# Designing a minibinder against a Bradyrhizobium GreA/GreB family elongation factor

The site on this Bradyrhizobium GreA/GreB family elongation factor posed a problem of mixed chemistry. Its loops carried leucines and valines alongside arginines and acidic residues, so a binder had to cover greasy side chains without leaving nearby charges buried and unpaired.

Target sequence: MISDTTAWSSAVRLGCEVKFVEIGTSHLRRGRLVLPDETRTANCISVLSPIGTALLGLGPGQSIRWTERGRERSLAVLEVRASGVSPQT

Starting minibinder, 93 residues: SNFKWVKIFIEILEQLEEHVKDKKLKKMIFKGAKKLKKAIKKGGSPFEVLKNFFKTLFKYLASQIGEKVDEEDIEMQLDILEQKYREQWKKAQ

Predicted complex (target, then binder):
Amino acid sequence: MISDTTAWSSAVRLGCEVKFVEIGTSHLRRGRLVLPDETRTANCISVLSPIGTALLGLGPGQSIRWTERGRERSLAVLEVRASGVSPQT
Amino acid sequence: SNFKWVKIFIEILEQLEEHVKDKKLKKMIFKGAKKLKKAIKKGGSPFEVLKNFFKTLFKYLASQIGEKVDEEDIEMQLDILEQKYREQWKKAQ
């Protein structure tokens, strides 16, 4: 359980860099939530894409599942970095 | 705090409004965000407002980049939003 204050400050928002795992594949993924017209750069995820919509508002340790084209997908958030944090190369 | 994810979505709408150049769509985004805020405060149906506005916003963004968006993708994103809404509503009970 996340406190309201902690969840608000650590929740995935526009500009956040998110590390997450898609449960079916167990692969770690990393991406920054952006507006749709900003998705030309690698590792950018539109906030209005299915994955971007699923990540929005989640904090570390939270997961969500949804159905995509008849298949269930699921992801879990591992880490959220606020906008302006230097990325690791 | 009852509708945390809807409040985050309102923040995104406000940021999107700043980036949109089309004055008509800019006004539509502003009105959508205002309706969501009102629905949260006055006990309206924020989820119904969100669904209708998300459909409008999604279609606008797809048209700006020249891509056709499958109606199935819109429904999928609405299902994700509905799940989040129900979870926050349950916690508010």
């Amino acid at each position: 359980m996340i406190s309201d204050t902690t969840a608000w400050s650590s929740a995935v928002r526009l500009g956040c860099e998110v590390k997450f795992v898609e449960i079916g594949t167990s692969h770690l993924r990393r991406g920054r939530l952006v507006l749709p017209d900003e998705t030309r750069t690698a590792n950018c995820i539109s906030v209005l894409s299915p994955i971007g919509t699923a990540l929005l508002g989640l904090g570390p340790g939270q997961s969500i599942r949804w159905t995509e084209r008849g298949r269930e997908r699921s992801l879990a958030v591992l880490e959220v970095r606020a906008s302006g944090v230097s990325p690791q190369t | 705090s009852n509708f945390k994810w809807v409040k985050i979505f309102i923040e995104i709408l406000e940021q999107l409004e700043e980036h949109v150049k089309d004055k008509k769509l800019k006004k539509m985004i502003f009105k959508g965000a205002k309706k969501l805020k009102k629905a949260i405060k006055k006990g309206g149906s924020p989820f119904e407002v969100l669904k209708n506005f998300f459909k409008t916003l999604f279609k606008y963004l797809a048209s700006q980049i020249g891509e056709k968006v499958d109606e199935e993708d819109i429904e999928m994103q609405l299902d994700i939003l509905e799940q989040k809404y129900r979870e926050q509503w349950k916690k508010a009970q």

Every structure and effect described here came from a computer model's prediction of the interface, not from measurement. The starting binder had no reliable placement on the target. Each new design was made from the best one so far, called the working design, and judged against it.

## Helix 4 and its neighboring helices

The first design changed Q to K at position 15, Q to H at position 77 and Q to N at position 83, which together were predicted to be helpful. On binder helix 1, K15 rested against target L14. On helix 4, H77 lay against target L48, S49, P50 and T53 and hydrogen-bonded to the L48 backbone, while binder N83 bonded to the backbone of target R65. Histidine offers both a flat ring and polar nitrogens, which may have suited that patch, though no edit could be credited alone. All three entered the working design.

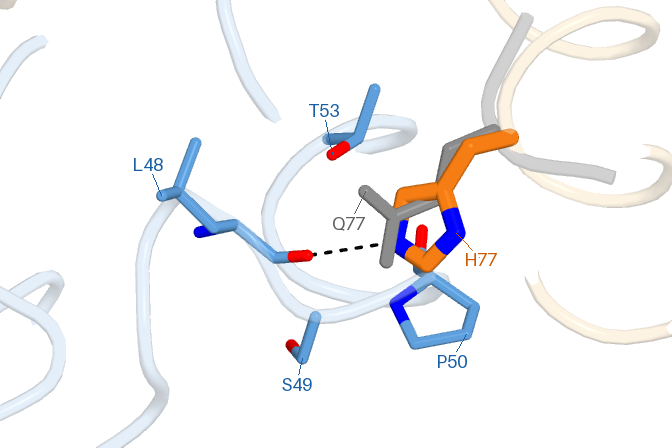
Q to H at position 77, with the old side chain in gray, the new one in orange, and target L48, S49, P50 and T53 in blue. Only one of the repeated predictions is pictured each time, with dashes for its possible hydrogen bonds; the text follows the consensus of the predictions, so the two can differ.

Changing F to L at position 54, in helix 3, was predicted to be harmful. The phenylalanine had made no consistent target contact, yet the variant could not be placed reliably. The contacts did not explain this, although the ring may have supported the binder's fold.

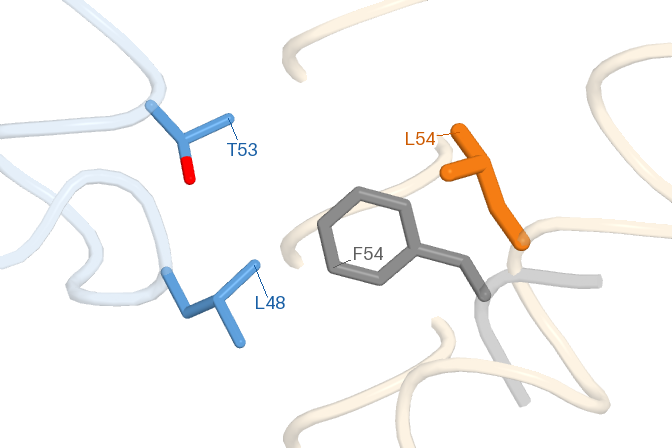
F to L at position 54, shown with target L48 and T53.

The pairing of I to Y at position 8 with D to Y at position 79 was predicted to be very harmful. Binder I8 had leaned on target R13, and D79 had hydrogen-bonded to the backbone of target T67. No dependable binding mode remained, perhaps because a bulky ring did not fit at one or both positions.

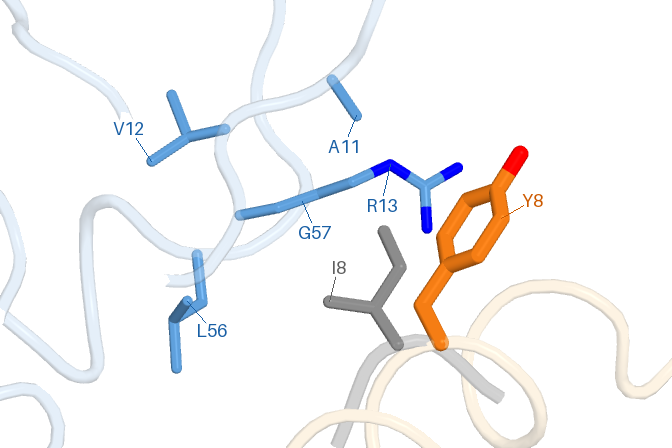
I to Y at position 8, overlaid on the earlier pose, with target A11, V12, R13, L56 and G57.

Another design combined E to Y at position 11, N to D at position 83 and K to Y at position 84, and the predicted effect was strongly harmful. Binder E11 had formed a salt bridge with target R13, and N83 had bonded to the target's R65 backbone. Binder K84 had touched target A54 and I64 and bonded to the A54 and L56 backbones. The variant's placement was uncertain, and losing the charge pair was only one possible cause.

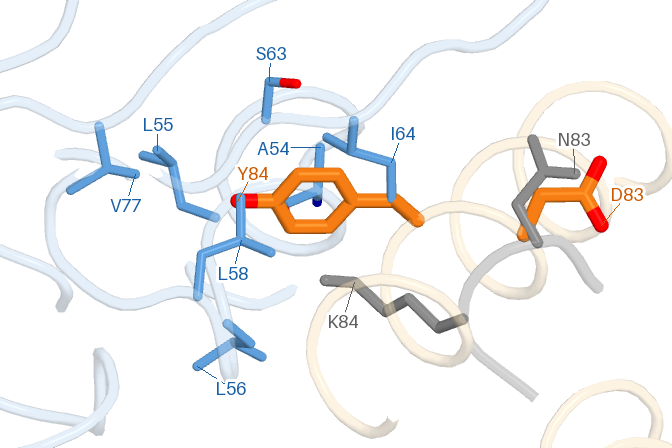
K to Y at position 84 and N to D at position 83, overlaid on the earlier pose, with target residues including A54, L56, L58 and I64.

Changing K to E at position 15 along with H to Q at position 77 was predicted to be very harmful. These edits reversed the charge beside target L14 and removed the ring that had lain against target L48, S49, P50 and T53. Either could have accounted for the loss of a well-defined complex.

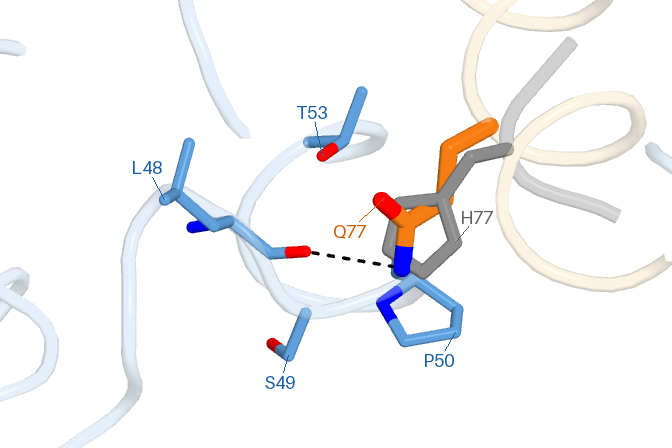
H to Q at position 77, shown with target L48, S49, P50 and T53.

## The hydrophobic contacts and their charged borders

Together, I to Q at position 12, L to I at position 57 and E to P at position 72 were predicted to be severely harmful. Binder I12 had covered target V47 and L56, E72 had paired with target R69, and binder L57 had lacked a regular partner. The model no longer settled on an arrangement. A polar amide on a greasy patch and a proline within helix 4 were both plausible reasons.

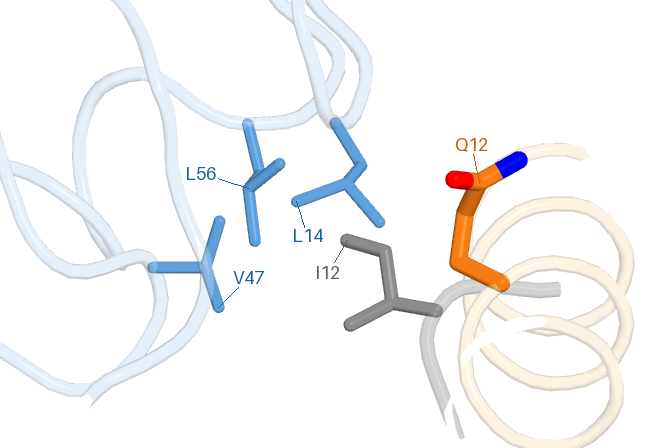
I to Q at position 12, overlaid on the earlier pose, with target L14, V47 and L56.

On its own, I to S at position 8 was predicted to be very harmful. Isoleucine had lain against target R13, whereas the serine variant had no trustworthy placement. Arginine's stem offers nonpolar surface, which a small hydroxyl side chain probably covered poorly.

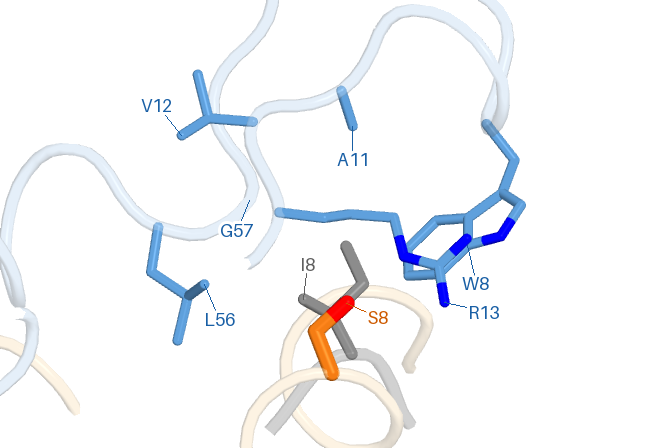
I to S at position 8, shown with target W8, A11, V12, R13, L56 and G57.

The edit of M to H at position 76 was also predicted to be strongly harmful. This helix 4 methionine had fitted against target P50 and E68, and with histidine the docking became uncertain. A stiffer, more polar ring may have been unable to follow the same surface.

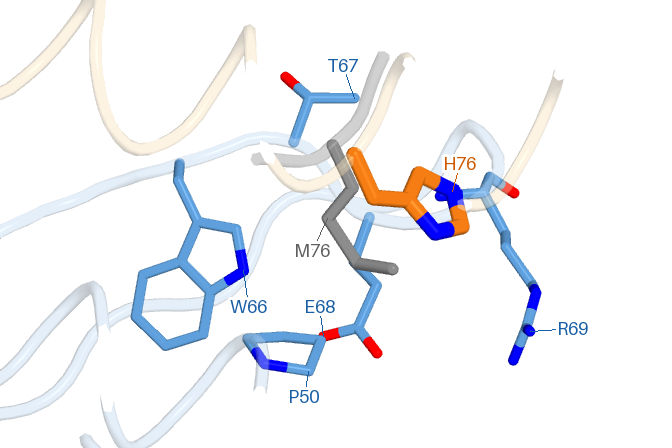
M to H at position 76, shown with target P50, W66, T67, E68 and R69.

Changing I to V at position 12 was predicted to be helpful. Valine kept the contacts with target V47 and L56, and binder I8 and F9 now reached that leucine too. Removing one carbon while staying hydrophobic may have let helix 1 sit closer. The working design took on this valine.

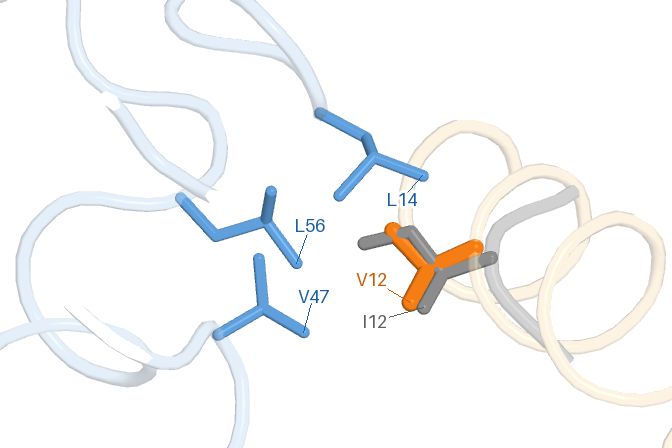
I to V at position 12, shown with target L14, V47 and L56.

A design with K to Q at position 4, K to R at position 7 and L to K at position 16 was predicted to be very harmful. Binder K4 had touched target W8, L16 had met target L35, and binder K7 had made no lasting contact. The complex became poorly defined. Putting a charge into the leucine pairing was a likely cause, but was not tested alone.

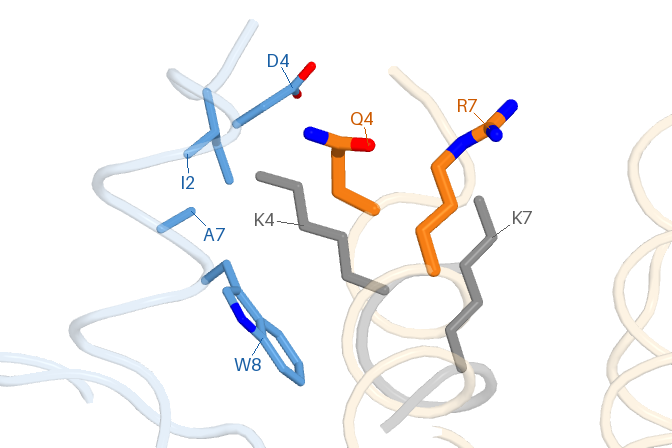
K to Q at position 4 and K to R at position 7, shown with target I2, D4, A7 and W8.

The combination of F to E at position 3, D to G at position 79 and K to G at position 84 was predicted to be harmful. Position 3 stayed clear of the target, while binder G79 lost the bond to target T67. Binder G84 only grazed target I64, giving up lysine's bonds to the T53, A54 and L56 backbones. A new bond from binder Q88 to target Q62 apparently did not compensate, and the glycines may also have loosened helix 4.

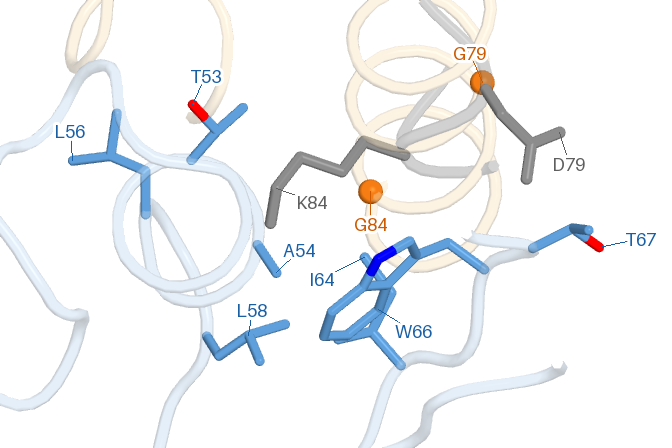
K to G at position 84 and D to G at position 79, with target residues including T53, A54, L56, I64 and T67.

Changing K to E at position 4 and W to Y at position 5 was predicted to be harmless, leaving things about level. Binder position 4 lost its contact with target W8. Binder Y5 still lay on target L56 but lacked tryptophan's bond to its backbone, and binder F9 left that leucine. Keeping an aromatic ring may have been enough. Neither edit was carried forward.

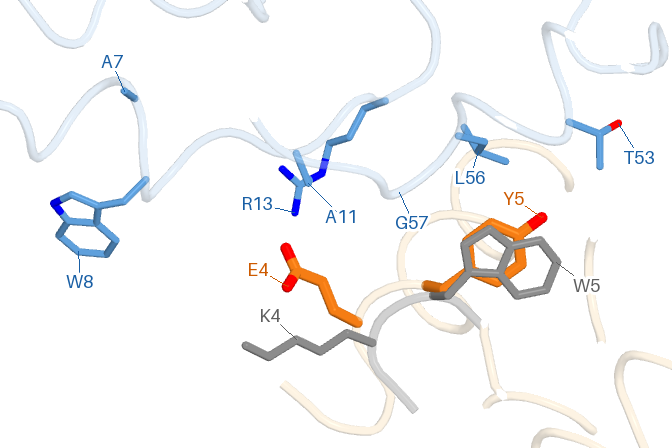
W to Y at position 5 and K to E at position 4, with target residues including W8, T53, L56 and G57.

For E to R at position 11 with L to F at position 16, the predicted effect was strongly harmful. Binder F16 still met target L35, but the salt bridge from position 11 to target R13 disappeared, as did one from binder D70 to target R69. Setting arginine near arginine seemed the likelier problem, although phenylalanine's bulk could have contributed.

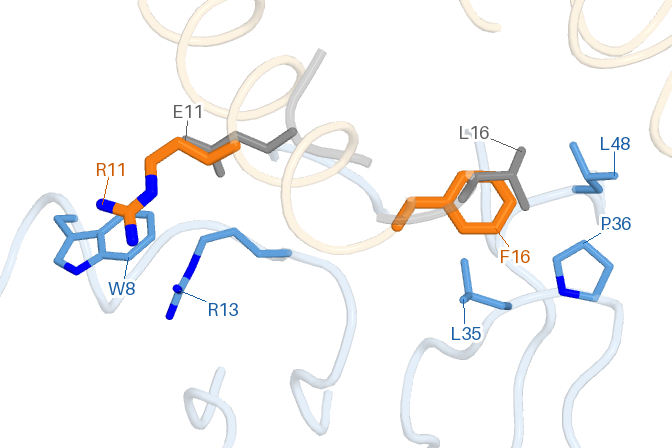
L to F at position 16 and E to R at position 11, shown with target W8, R13, L35, P36 and L48.

## The faces of helices 3 and 4

The edit of L to R at position 81 was predicted to be harmful. Both side chains merely brushed target T53, so the contacts offered no explanation.

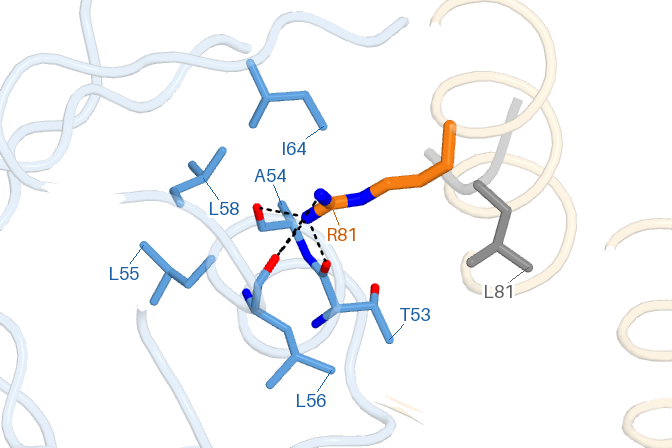
L to R at position 81, with target residues including T53, A54 and L56.

Changing L to I at position 16, E to W at position 72 and I to T at position 80 was predicted to be very harmful. Binder I80 had nestled among target P50, T53, A54 and W66, while L16 had met target L35 and E72 had paired with target R69. No credible placement remained. Threonine may have been too small and polar for its patch, though the other edits could have shared the blame.

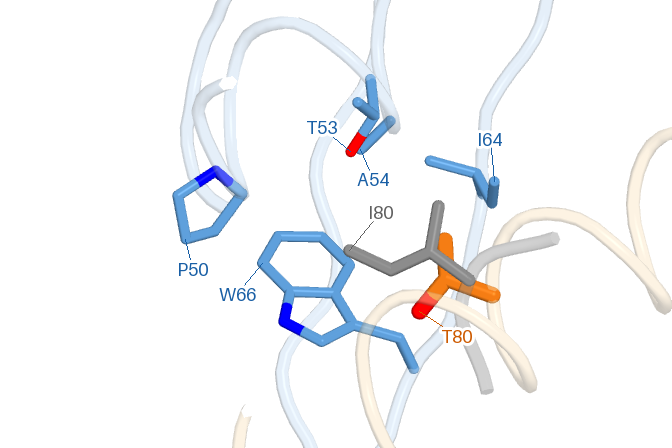
I to T at position 80, shown with target P50, T53, A54, I64 and W66.

The pairing of F to L at position 58 with K to Y at position 84 was predicted to be very helpful. The new leucine settled against target L48, which phenylalanine had only skimmed. The tyrosine lay against target L58 and I64, trading lysine's hydrogen bonds for a hydrophobic contact that plausibly suited its ring. The binder shifted, so that its K4 bonded to the target's G57 backbone and its W5 engaged target T53. Meanwhile, binder D70 and E72 lost their salt bridges to target R69, and binder M76 left target P50.

Both edits joined the working design. The same tyrosine had appeared in a very harmful design with edits at positions 11 and 83, so it was no guarantee by itself, and the credit belonged to the pair.

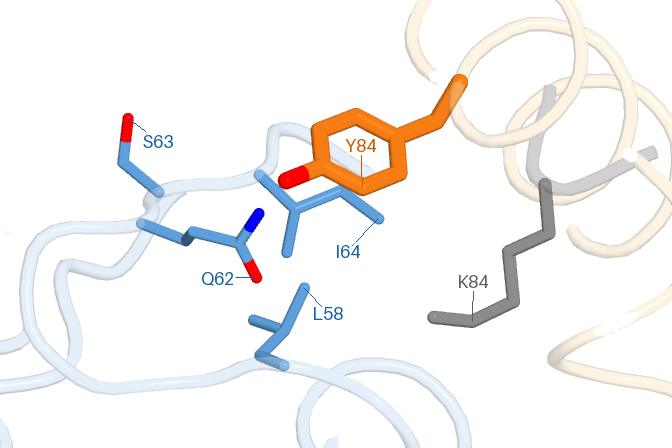
K to Y at position 84, with the old binder overlaid on the new pose, beside target L58, Q62, S63 and I64.

## Around the target's acidic loop

A helix 3 design with L to V at position 57 and I to M at position 65 was predicted to be severely harmful. Position 57 lost a faint contact with target L48, and position 65 gained one with target D37. The binder moved, restoring contacts with target R69 and P50, but its W5, F9 and H19 no longer lay against target T53, L48 and D37, respectively. Altered packing in helix 3 may have unseated helix 1.

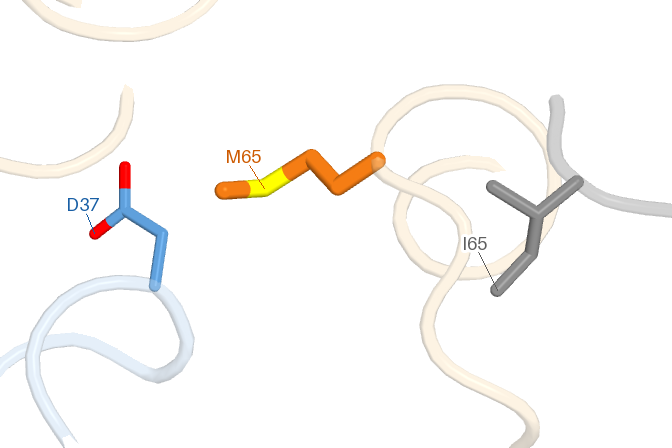
I to M at position 65, with the old binder overlaid on the new pose, beside target D37.

Changing H to K at position 19, in helix 1, was predicted to be very harmful. Histidine had rested on target L35 and D37 and hydrogen-bonded to the latter. Lysine kept the L35 contact and formed salt bridges with target D37 and E38. Contacts elsewhere were rearranged: binder W5 stopped resting on target T53, and H77 moved its backbone bond from target P50 to L48. The ring's fit apparently mattered more than matching charges.

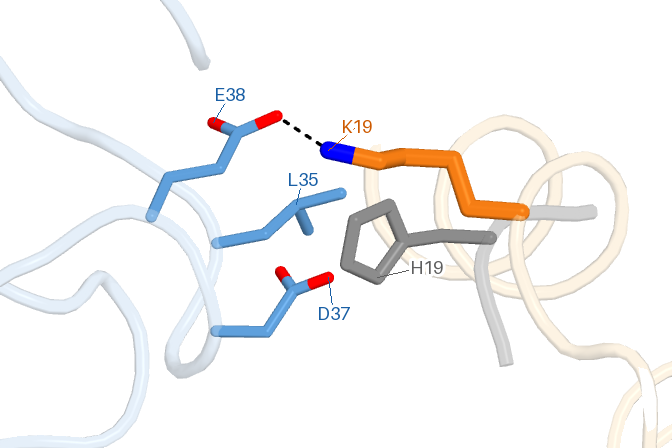
H to K at position 19, shown with target L35, D37 and E38.

## The whole interface

The best design overall carried V12, K15, L58, H77, N83 and Y84 as its edits. It was predicted to be far better than the start, with a confidently modelled interface.

Final sequence: SNFKWVKIFIEVLEKLEEHVKDKKLKKMIFKGAKKLKKAIKKGGSPFEVLKNFFKTLLKYLASQIGEKVDEEDIEMHLDILENYYREQWKKAQ

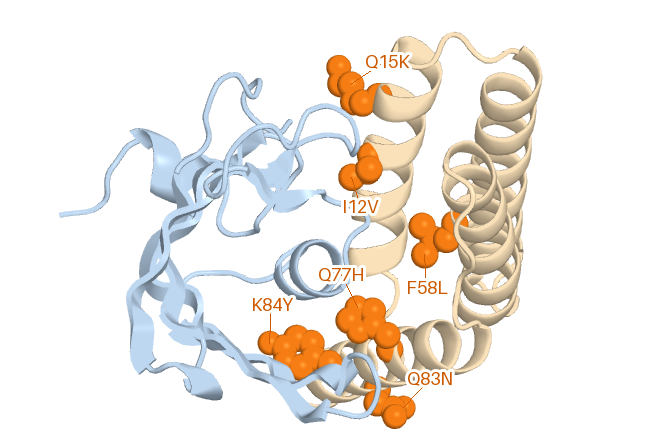
The final complex, with the target in pale blue, the binder in pale orange and side chains that differ from the start as orange spheres.

The predictions favored a hydrophobic face on binder helix 1: aromatic rings at 5 and 9, isoleucine at 8 and a compact valine at 12 around target L56, with leucine at 16 against target L35. Bordering it were an acid at 11 for target R13, lysine at 15 over target L14 and histidine at 19 for target D37. On helix 3, they favored phenylalanine at 54 and leucine at 58 against target L48. On helix 4, they favored methionine at 76, histidine at 77 by target P50 and T53, isoleucine at 80 on target W66 and tyrosine at 84 over target L58 and I64. Several of these preferences rested only on grouped edits or modelled contacts.

Single edits argued against serine at binder position 8, lysine at 19, leucine at 54, histidine at 76 and arginine at 81. Grouped edits cautioned against polar residues at 12, 16 and 80, removing the acid at 11, and putting glycine or proline into helix 4. Extra salt bridges to target D37, E38 or R69 were not predicted to make up for disturbed packing.